Minibinder replacements at the surface of a helix-turn-helix regulator

The target is a helix-turn-helix transcriptional regulator from Actinomycetes: MPSGPRSTGPEPVTDVHDADHRAAPVPLPPEQVMTAAGGLLRALSAPLRIGIVLQLREGPRCVHELVDALGVTQPLVSQHLRVLKSSGVVSSHRQGREMRYELLDGHLLNIVEAAVGHAEEQ

The starting design is an 87-residue minibinder: SDNMTDEEFIARRRRRVERLVPGWTAAQILAYIEEVETAIAAYRAEIARIENSAEIDEDEIEELEVLIGLDKANLVILKELYEAARQ

The predicted pose of the binder on its target:
Amino acid sequence: MPSGPRSTGPEPVTDVHDADHRAAPVPLPPEQVMTAAGGLLRALSAPLRIGIVLQLREGPRCVHELVDALGVTQPLVSQHLRVLKSSGVVSSHRQGREMRYELLDGHLLNIVEAAVGHAEEQ
Amino acid sequence: SDNMTDEEFIARRRRRVERLVPGWTAAQILAYIEEVETAIAAYRAEIARIENSAEIDEDEIEELEVLIGLDKANLVILKELYEAARQ
Repeated sequence: MPSGPRSTGPEPVTDVHDADHRAAPVPLPPEQVMTAAGGLLRALSAPLRIGIVLQLREGPRCVHELVDALGVTQPLVSQHLRVLKSSGVVSSHRQGREMRYELLDGHLLNIVEAAVGHAEEQ
Repeated sequence: SDNMTDEEFIARRRRRVERLVPGWTAAQILAYIEEVETAIAAYRAEIARIENSAEIDEDEIEELEVLIGLDKANLVILKELYEAARQ
């Protein structure tokens, strides 16, 4: 009598595919992790936000330092900083009459640098 | 610093604004004024939304208030530059 456990796995696929012609599925992380990763990539999709992340490479910066480095208006920089903050890319701390922003962790910089490096090779 | 007078704060803001706008027409300065006013209005609306929420995030309100203060200082300076440019 055939054992029930042997019916698992590869048998659900259609006749047009067999194990020799198909790559095995890669296990997926939980759906909430994939959703969070997508949100992060969306937050990093604007050129100005990429620029902000790169300016934060060496540590925290105040709004005016980012304005000076990026050459755009303060409301525009501040608007993008708030997107980055709400998306978990940066944190903020008050310093006197200024806000300082910094990257939450090094993975964020690595993502941006990989994308820039890829673009530079094109 | 925290000890900076309002006059010193404004003077530093003026230098930063003047680095951004050299050679701008009155129309360009007016457009920047409108951008700053829009940002202030948006920050105030967000503070109001937070204050009506079930859990008030005071750190977020503090950030928005700092950003309002920076933009209000810019607005004073930009209005002076606008008047000078349209002469």

One side of the target site is basic, with Arg82 and Lys85 on a helix, Arg94 on a strand and Arg97 in a loop, alongside the nonpolar surfaces of Met99 and Tyr101. The site continues across Thr73, Gln74 and Pro75, where a loop enters a helix, to a helical patch containing His64, Val67 and Asp68. The binder meets this surface with three helices and its N-terminal loop.

All the structures and changes in binding here come from computation, and none from measurement. Each mutant is made from, and compared with, the best design so far, which I'll call the incumbent.

For the mutant combining F9W in helix 1 with V66A in helix 3, we'd expect weaker binding than the starting design's. Trp9 lies against the target's Arg97, just as Phe9 does. Binder Val66 covers target Arg94, Glu98 and Met99, whereas the shorter alanine no longer reaches Glu98. The salt bridge from binder Glu62 to Arg94 also goes, although binder Arg16 gains one with target Asp68. Thinner packing against the strands is a plausible cause, but the tryptophan could share the blame.

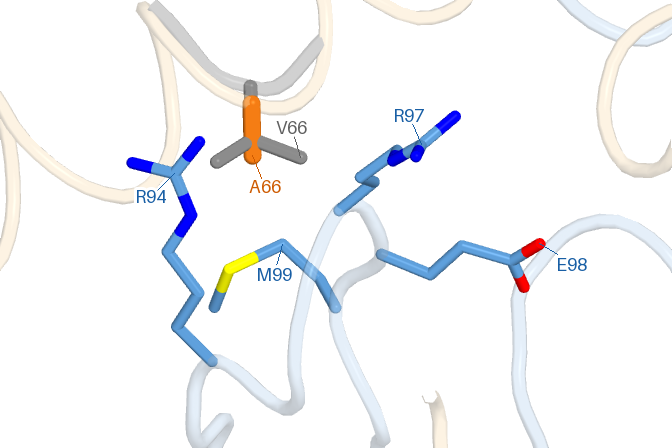
V66A near target Arg94, Arg97, Glu98 and Met99, with the old side chain in gray, the new one in orange and target residues in blue. Dashes in these pictures mark polar contacts in a single prediction; the discussion ignores those that don't recur across predictions.

With E60Y, in helix 3, the binder is likely to be far looser than the incumbent. Its Glu60 forms salt bridges with the target's Arg82 and Lys85. The tyrosine mutant cannot be placed reliably on the target, so there are no new contacts to inspect. Presumably a bulky, neutral ring is a poor substitute for a carboxylate beside these positive charges.

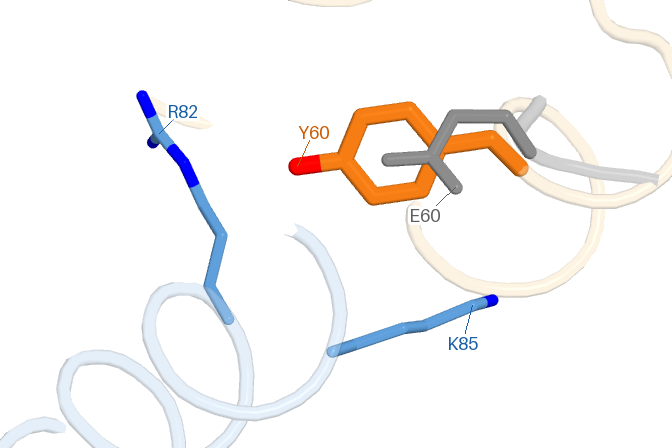
E60Y beside the target's Arg82 and Lys85.

E62W, also in helix 3, brings a steep decline in predicted affinity. Binder Glu62 rests against target Arg94 and pairs with its charge, while tryptophan only grazes it. Next door, binder Glu63 loses its salt bridge to target Arg82. New links from Glu63 to target Ser92 and from binder Arg16 to target Asp68 apparently cannot make up for the lost charge pairing.

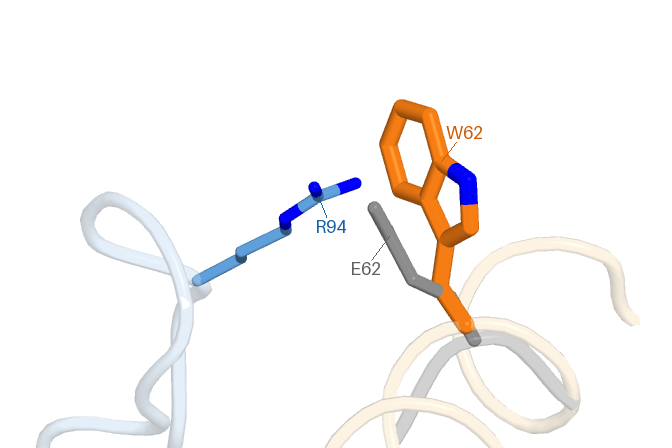
E62W next to the target's Arg94.

The modelled effect of E35Y, in helix 2, on binding is negative. Binder Glu35 hydrogen-bonds to target Thr73 and fits against both Thr73 and Pro75. Tyrosine keeps only the proline contact, and binder Tyr32 comes off that proline. Despite gains elsewhere, including a backbone hydrogen bond from binder Leu70 to target Gln74, the ring seems to spoil the fit around Thr73.

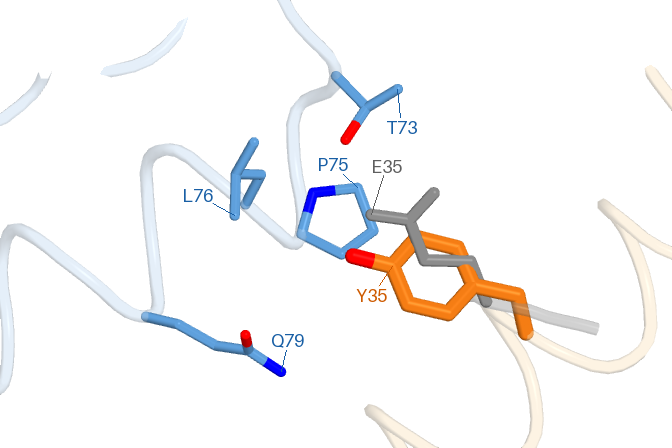
E35Y with target Thr73, Pro75, Leu76 and Gln79.

After D6N in helix 1 and Y32F in helix 2, binding is predicted to be worse than the incumbent's. Asparagine reduces the binder's Asp6 salt bridge with target Arg97 to a hydrogen bond. Phenylalanine, lacking the hydroxyl of Tyr32, stays against target Thr73 but loses the hydrogen bond to the Gln74 backbone and the packing with Pro75. Each replacement gives up some polar interaction, so either could be responsible.

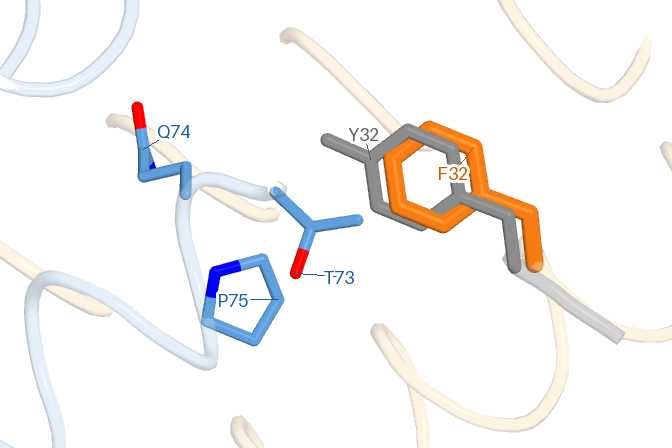
Y32F alongside target Thr73, Gln74 and Pro75.

For F9L together with E35Q, we'd expect binding on par with the incumbent's, and the starting design stays. Binder Leu9 takes over the phenylalanine's contact with target Arg97. Binder Gln35 preserves the hydrogen bond to target Thr73 and the packing with Thr73 and Pro75. Set beside the tyrosine result, this suggests that shape and hydrogen bonding matter more than charge at position 35.

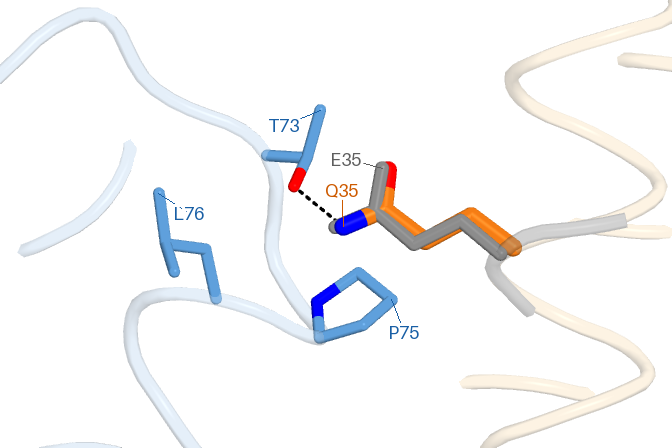
E35Q near target Thr73, Pro75 and Leu76.

Pairing R19N in helix 1 with E63Y in helix 3 is predicted to give a much looser binder. Arg19 has no lasting target contact in this incumbent. Binder Glu63, however, forms salt bridges with target Arg82 and Lys85, lies against Met99 and hydrogen-bonds to Tyr101. No dependable complex emerges for the mutant. Losing that network is the likelier explanation, though the replacements are not tested separately.

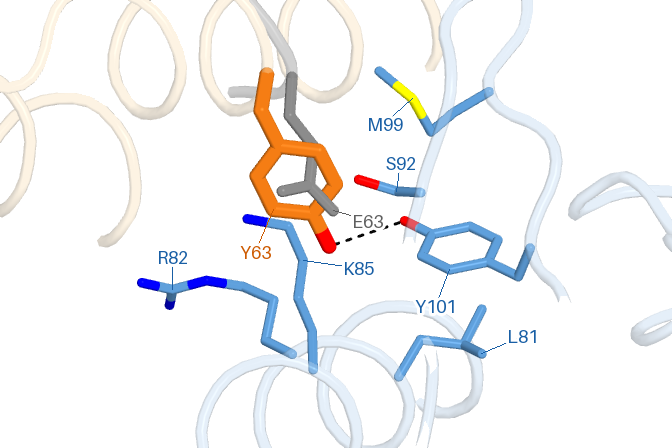
E63Y among target Arg82, Lys85, Ser92, Met99 and Tyr101.

R13Q in helix 1 plus E60D in helix 3 gives an improvement in predicted affinity. Binder Gln13 gives up the arginine's hydrogen bond to target Gln74 and its salt bridge to Glu98, but binder Arg12 steps in to pair with Glu98. Asp60 keeps the salt bridges to target Arg82 and Lys85 on a shorter side chain. The benefit could come from the rearranged arginine contacts or from a less flexible acid. Both replacements go into the new incumbent.

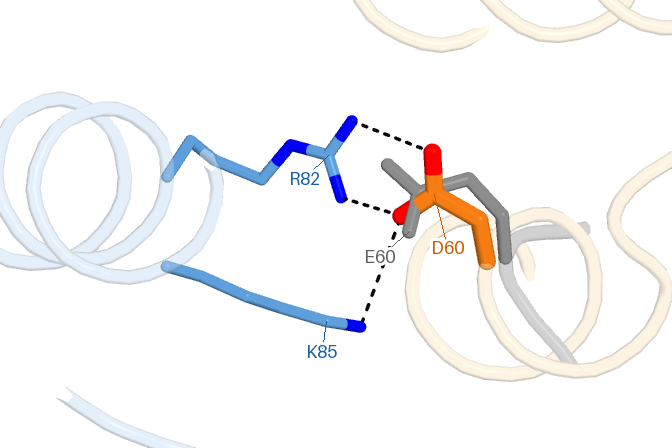
E60D facing the target's Arg82 and Lys85.

The computed effect of V36S, in helix 2, on binding is positive. Valine in the incumbent and serine in the mutant both just brush target Pro75, so that contact explains little. Elsewhere, binder Tyr32 gains a hydrogen bond to the target's Gln74 backbone, and binder Leu20 and Leu67 settle against target Gly71 and Arg82 respectively, while binder Glu35 loses its packing with Thr73. A smaller residue may let the helices seat better. Ser36 is carried forward.

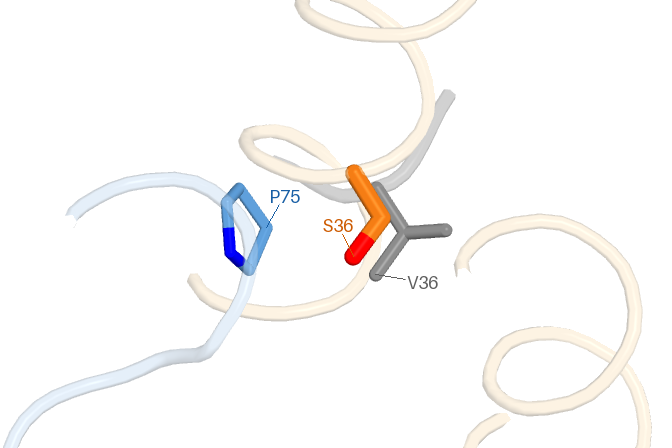
V36S opposite the target's Pro75.

With Q13S in helix 1 and L70F in helix 3, modelled binding is worse than the incumbent's. Binder Gln13 only skims the target here, and serine makes no consistent contact. Phe70 extends the leucine's packing with target Gln74 to Val63 and Glu98. However, binder Arg12 and Arg16 lose contacts with Glu98, and binder Glu46 loses a salt bridge to target Arg82. The ring may be gaining its surface at the expense of useful polar partners.

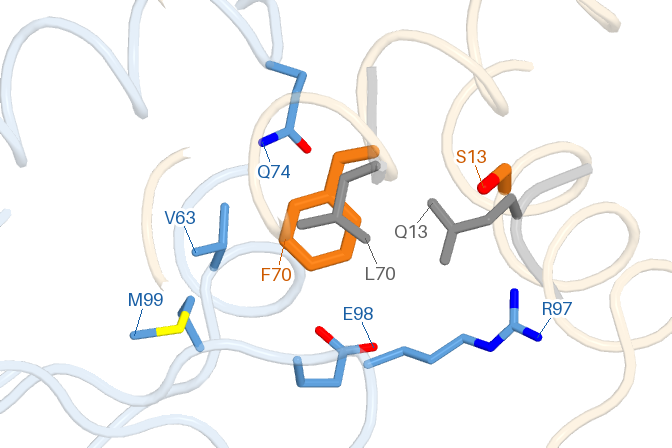
L70F and Q13S around target Val63, Gln74, Arg97, Glu98 and Met99.

For R19K, we'd expect binding about equal to the incumbent's. In this background the binder's Arg19 forms a salt bridge with target Asp68, and lysine keeps it while adding some packing. Either positive side chain appears to serve, and Arg19 stays.

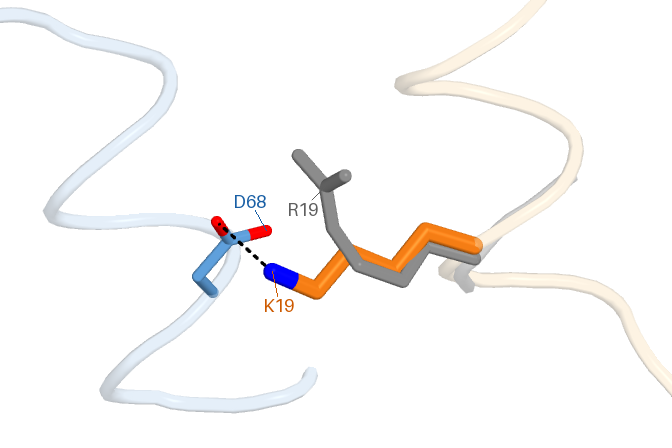
R19K beside the target's Asp68.

E63W is predicted to leave the binder far looser than the incumbent. Tryptophan still lies against target Arg82, Lys85 and Met99 and even hydrogen-bonds to Tyr101, but it cannot reproduce the glutamate's salt bridges. Binder Asp60 also loses its bridge to Arg82. Since so much packing survives, this single replacement points to negative charge as a key need at position 63, though added bulk may hurt too.

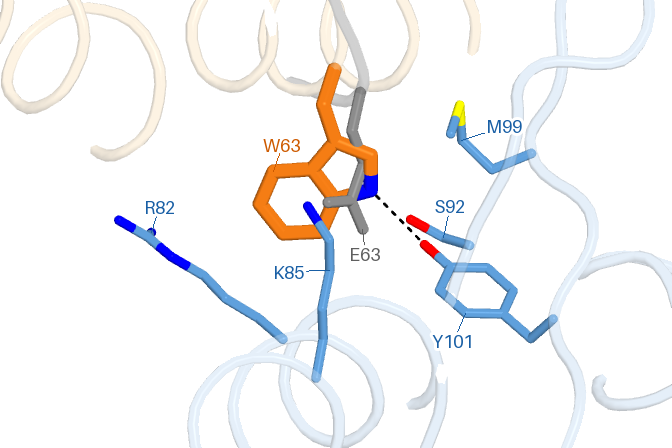
E63W with target Arg82, Lys85, Ser92, Met99 and Tyr101.

V66R produces a decline in computed affinity. The binder's valine offers a compact nonpolar surface to target Arg94, Glu98 and Met99. Arginine trades the Glu98 contact for Arg97 and hydrogen-bonds to the target's Gly96 backbone, but it also puts a positive charge close to Arg94. Repulsion in this already basic region probably outweighs the new bond.

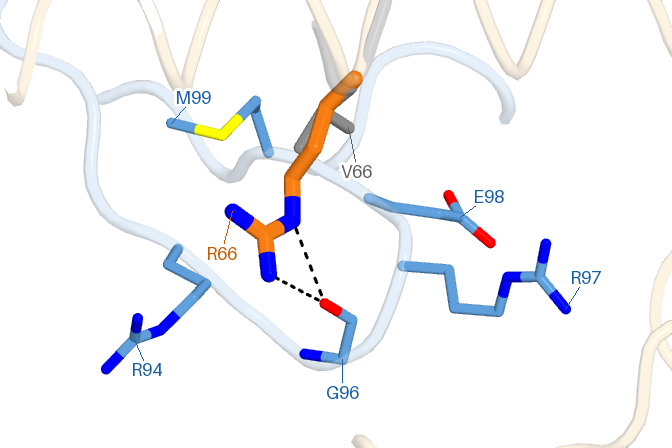
V66R near target Arg94, Gly96, Arg97, Glu98 and Met99.

The predicted effect of E63F with N74Y, both in helix 3, on binding is strongly negative. Phenylalanine removes the carboxylate that pairs with target Arg82 and Lys85, and tyrosine replaces the binder's Asn74, which hydrogen-bonds to the target's Gln74. The mutant has no trustworthy bound arrangement. That fits the other aromatic replacements at position 63 and leaves the contribution of N74Y unknown.

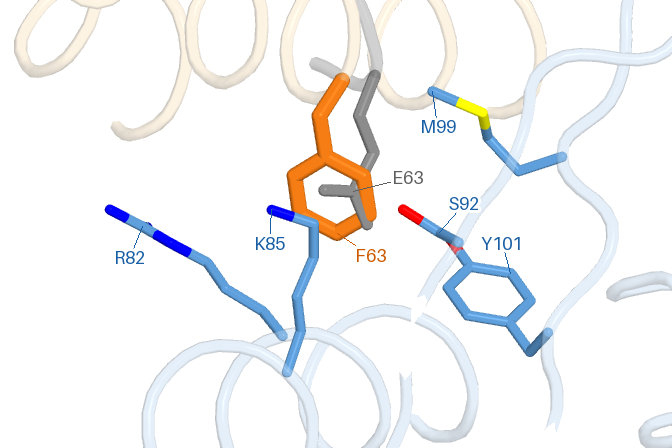
E63F amid target Arg82, Lys85, Ser92, Met99 and Tyr101.

After S36K, binding is expected to be much worse than the incumbent's. The binder's Ser36 sits just within reach of target Pro75, and with lysine there the model finds no convincing way to seat the binder. My inference is that a long, charged side chain is hard to accommodate where helix 2 approaches the proline.

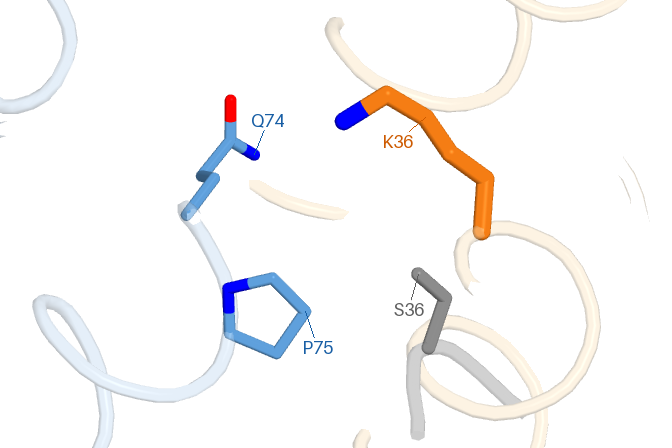
S36K next to target Gln74 and Pro75.

For S36H combined with D60Q, we'd expect weaker binding than the incumbent's. Histidine makes fuller contact with target Pro75 than serine does, but binder Tyr32 loses its own contact there and binder Leu20 leaves target Gly71. Gln60 offers a hydrogen bond to target Arg82 in place of the aspartate's salt bridges with Arg82 and Lys85. Crowding and lost charge are both reasonable suspects.

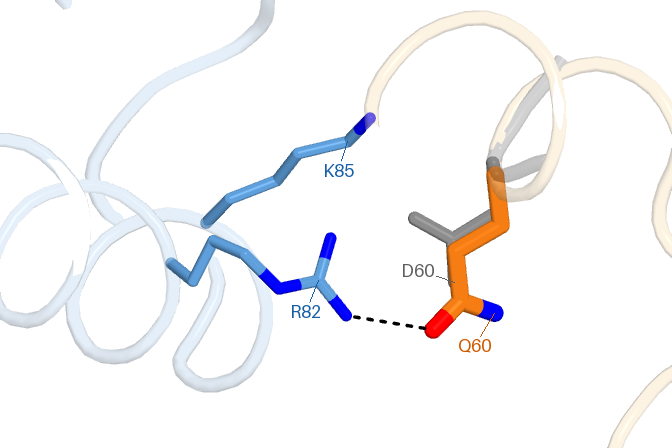
D60Q alongside the target's Arg82 and Lys85.

With D2H, in the N-terminal loop, the binder is predicted to hold about as tightly as the incumbent. Its Asp2 hardly reaches target Gly96 at this stage, and histidine finds no regular partner. The position seems peripheral, and the replacement is not kept.

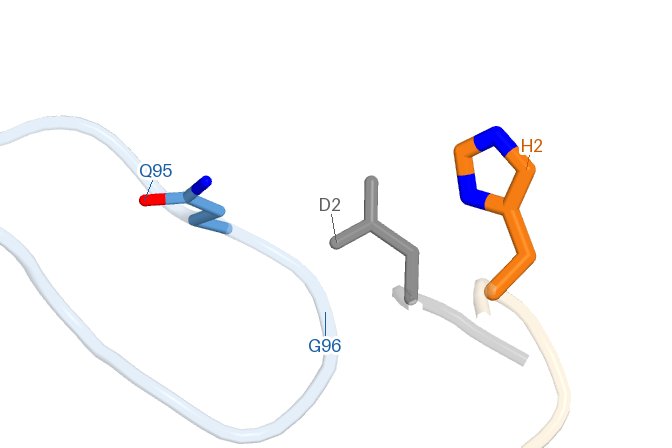
D2H near target Gln95 and Gly96.

F9L and R16V, both in helix 1, together improve predicted affinity over the incumbent. Leu9 makes lighter contact with target Arg97 than the phenylalanine does. Binder Arg16 hydrogen-bonds to target His64 and pairs with Glu98, whereas Val16 nestles against target His64, Val67 and Asp68. Binder Arg12 takes over the bond to His64, and binder Gln13 gains one to target Gln74. Since F9L was part of a neutral mutant earlier, the valine's packing is the more tempting explanation, but it is never tested alone. Both replacements are kept.

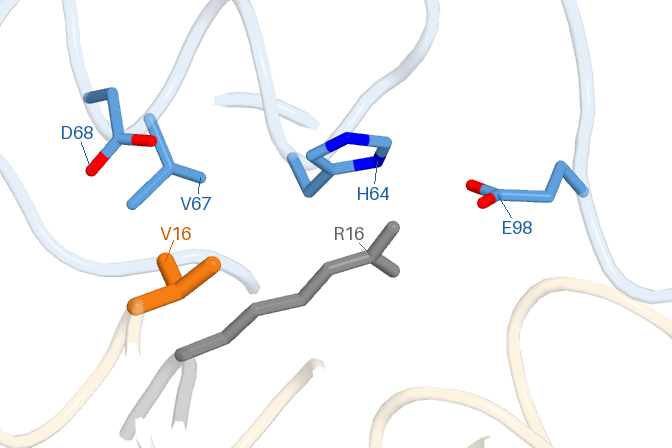
R16V with target His64, Val67, Asp68 and Glu98.

The modelled effect of D60E plus D71T, both in helix 3, on binding is neutral. Binder Glu60 bridges to target Arg82 and Lys85 as aspartate does, and Thr71 preserves the hydrogen bond from binder Asp71 to target Gln74. Bonds to Gln74 from binder Gln13 and the Leu70 backbone drop out with no evident net cost. Either acid seems acceptable at position 60, and the incumbent stands.

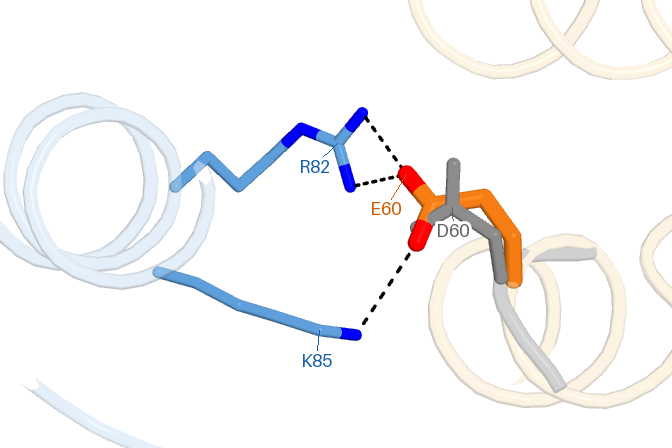
D60E opposite the target's Arg82 and Lys85.

The best design overall carries F9L, R13Q, R16V, V36S and E60D, and is predicted to bind far better than the start, with a confidently modelled interface: SDNMTDEELIARQRRVVERLVPGWTAAQILAYIEESETAIAAYRAEIARIENSAEIDEDDIEELEVLIGLDKANLVILKELYEAARQ

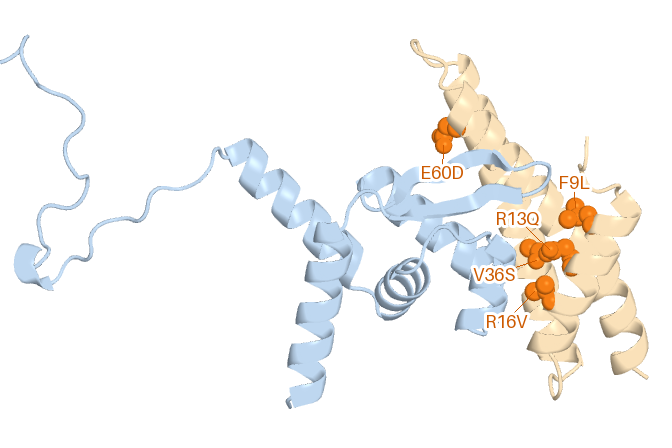
The whole final complex, with the target in pale blue, the binder in pale orange and side chains that differ from the start as orange spheres.

What the predictions favor most clearly is an acidic helix 3 facing the target's basic patch. That means binder Glu63 reaching target Arg82, Lys85 and Tyr101, either aspartate or glutamate at binder position 60, and Glu62 paired with target Arg94. A compact nonpolar residue such as valine suits position 66, against the target's strands. Binder Leu64, Leu67 and Leu70 supply further packing, while polar residues at binder positions 71 and 74 hydrogen-bond to target Gln74.

On helix 2, the models favor keeping Tyr32, glutamate or glutamine at position 35 to bond with target Thr73, and a small residue such as serine at 36, opposite target Pro75. On helix 1, the best-ranked arrangement places Val16 against target His64 and Val67, Arg12 between target His64 and Glu98, and Gln13 at target Gln74. Binder Asp6 pairs with target Arg97, and either arginine or lysine at position 19 can pair with target Asp68.

The predictions argue against aromatic rings in place of the binder's acids at positions 35, 60, 62 and 63, a positive charge at 66, and a long or bulky side chain at 36. On this surface, extra packing is unlikely to repay the loss of a well-placed carboxylate on helix 3.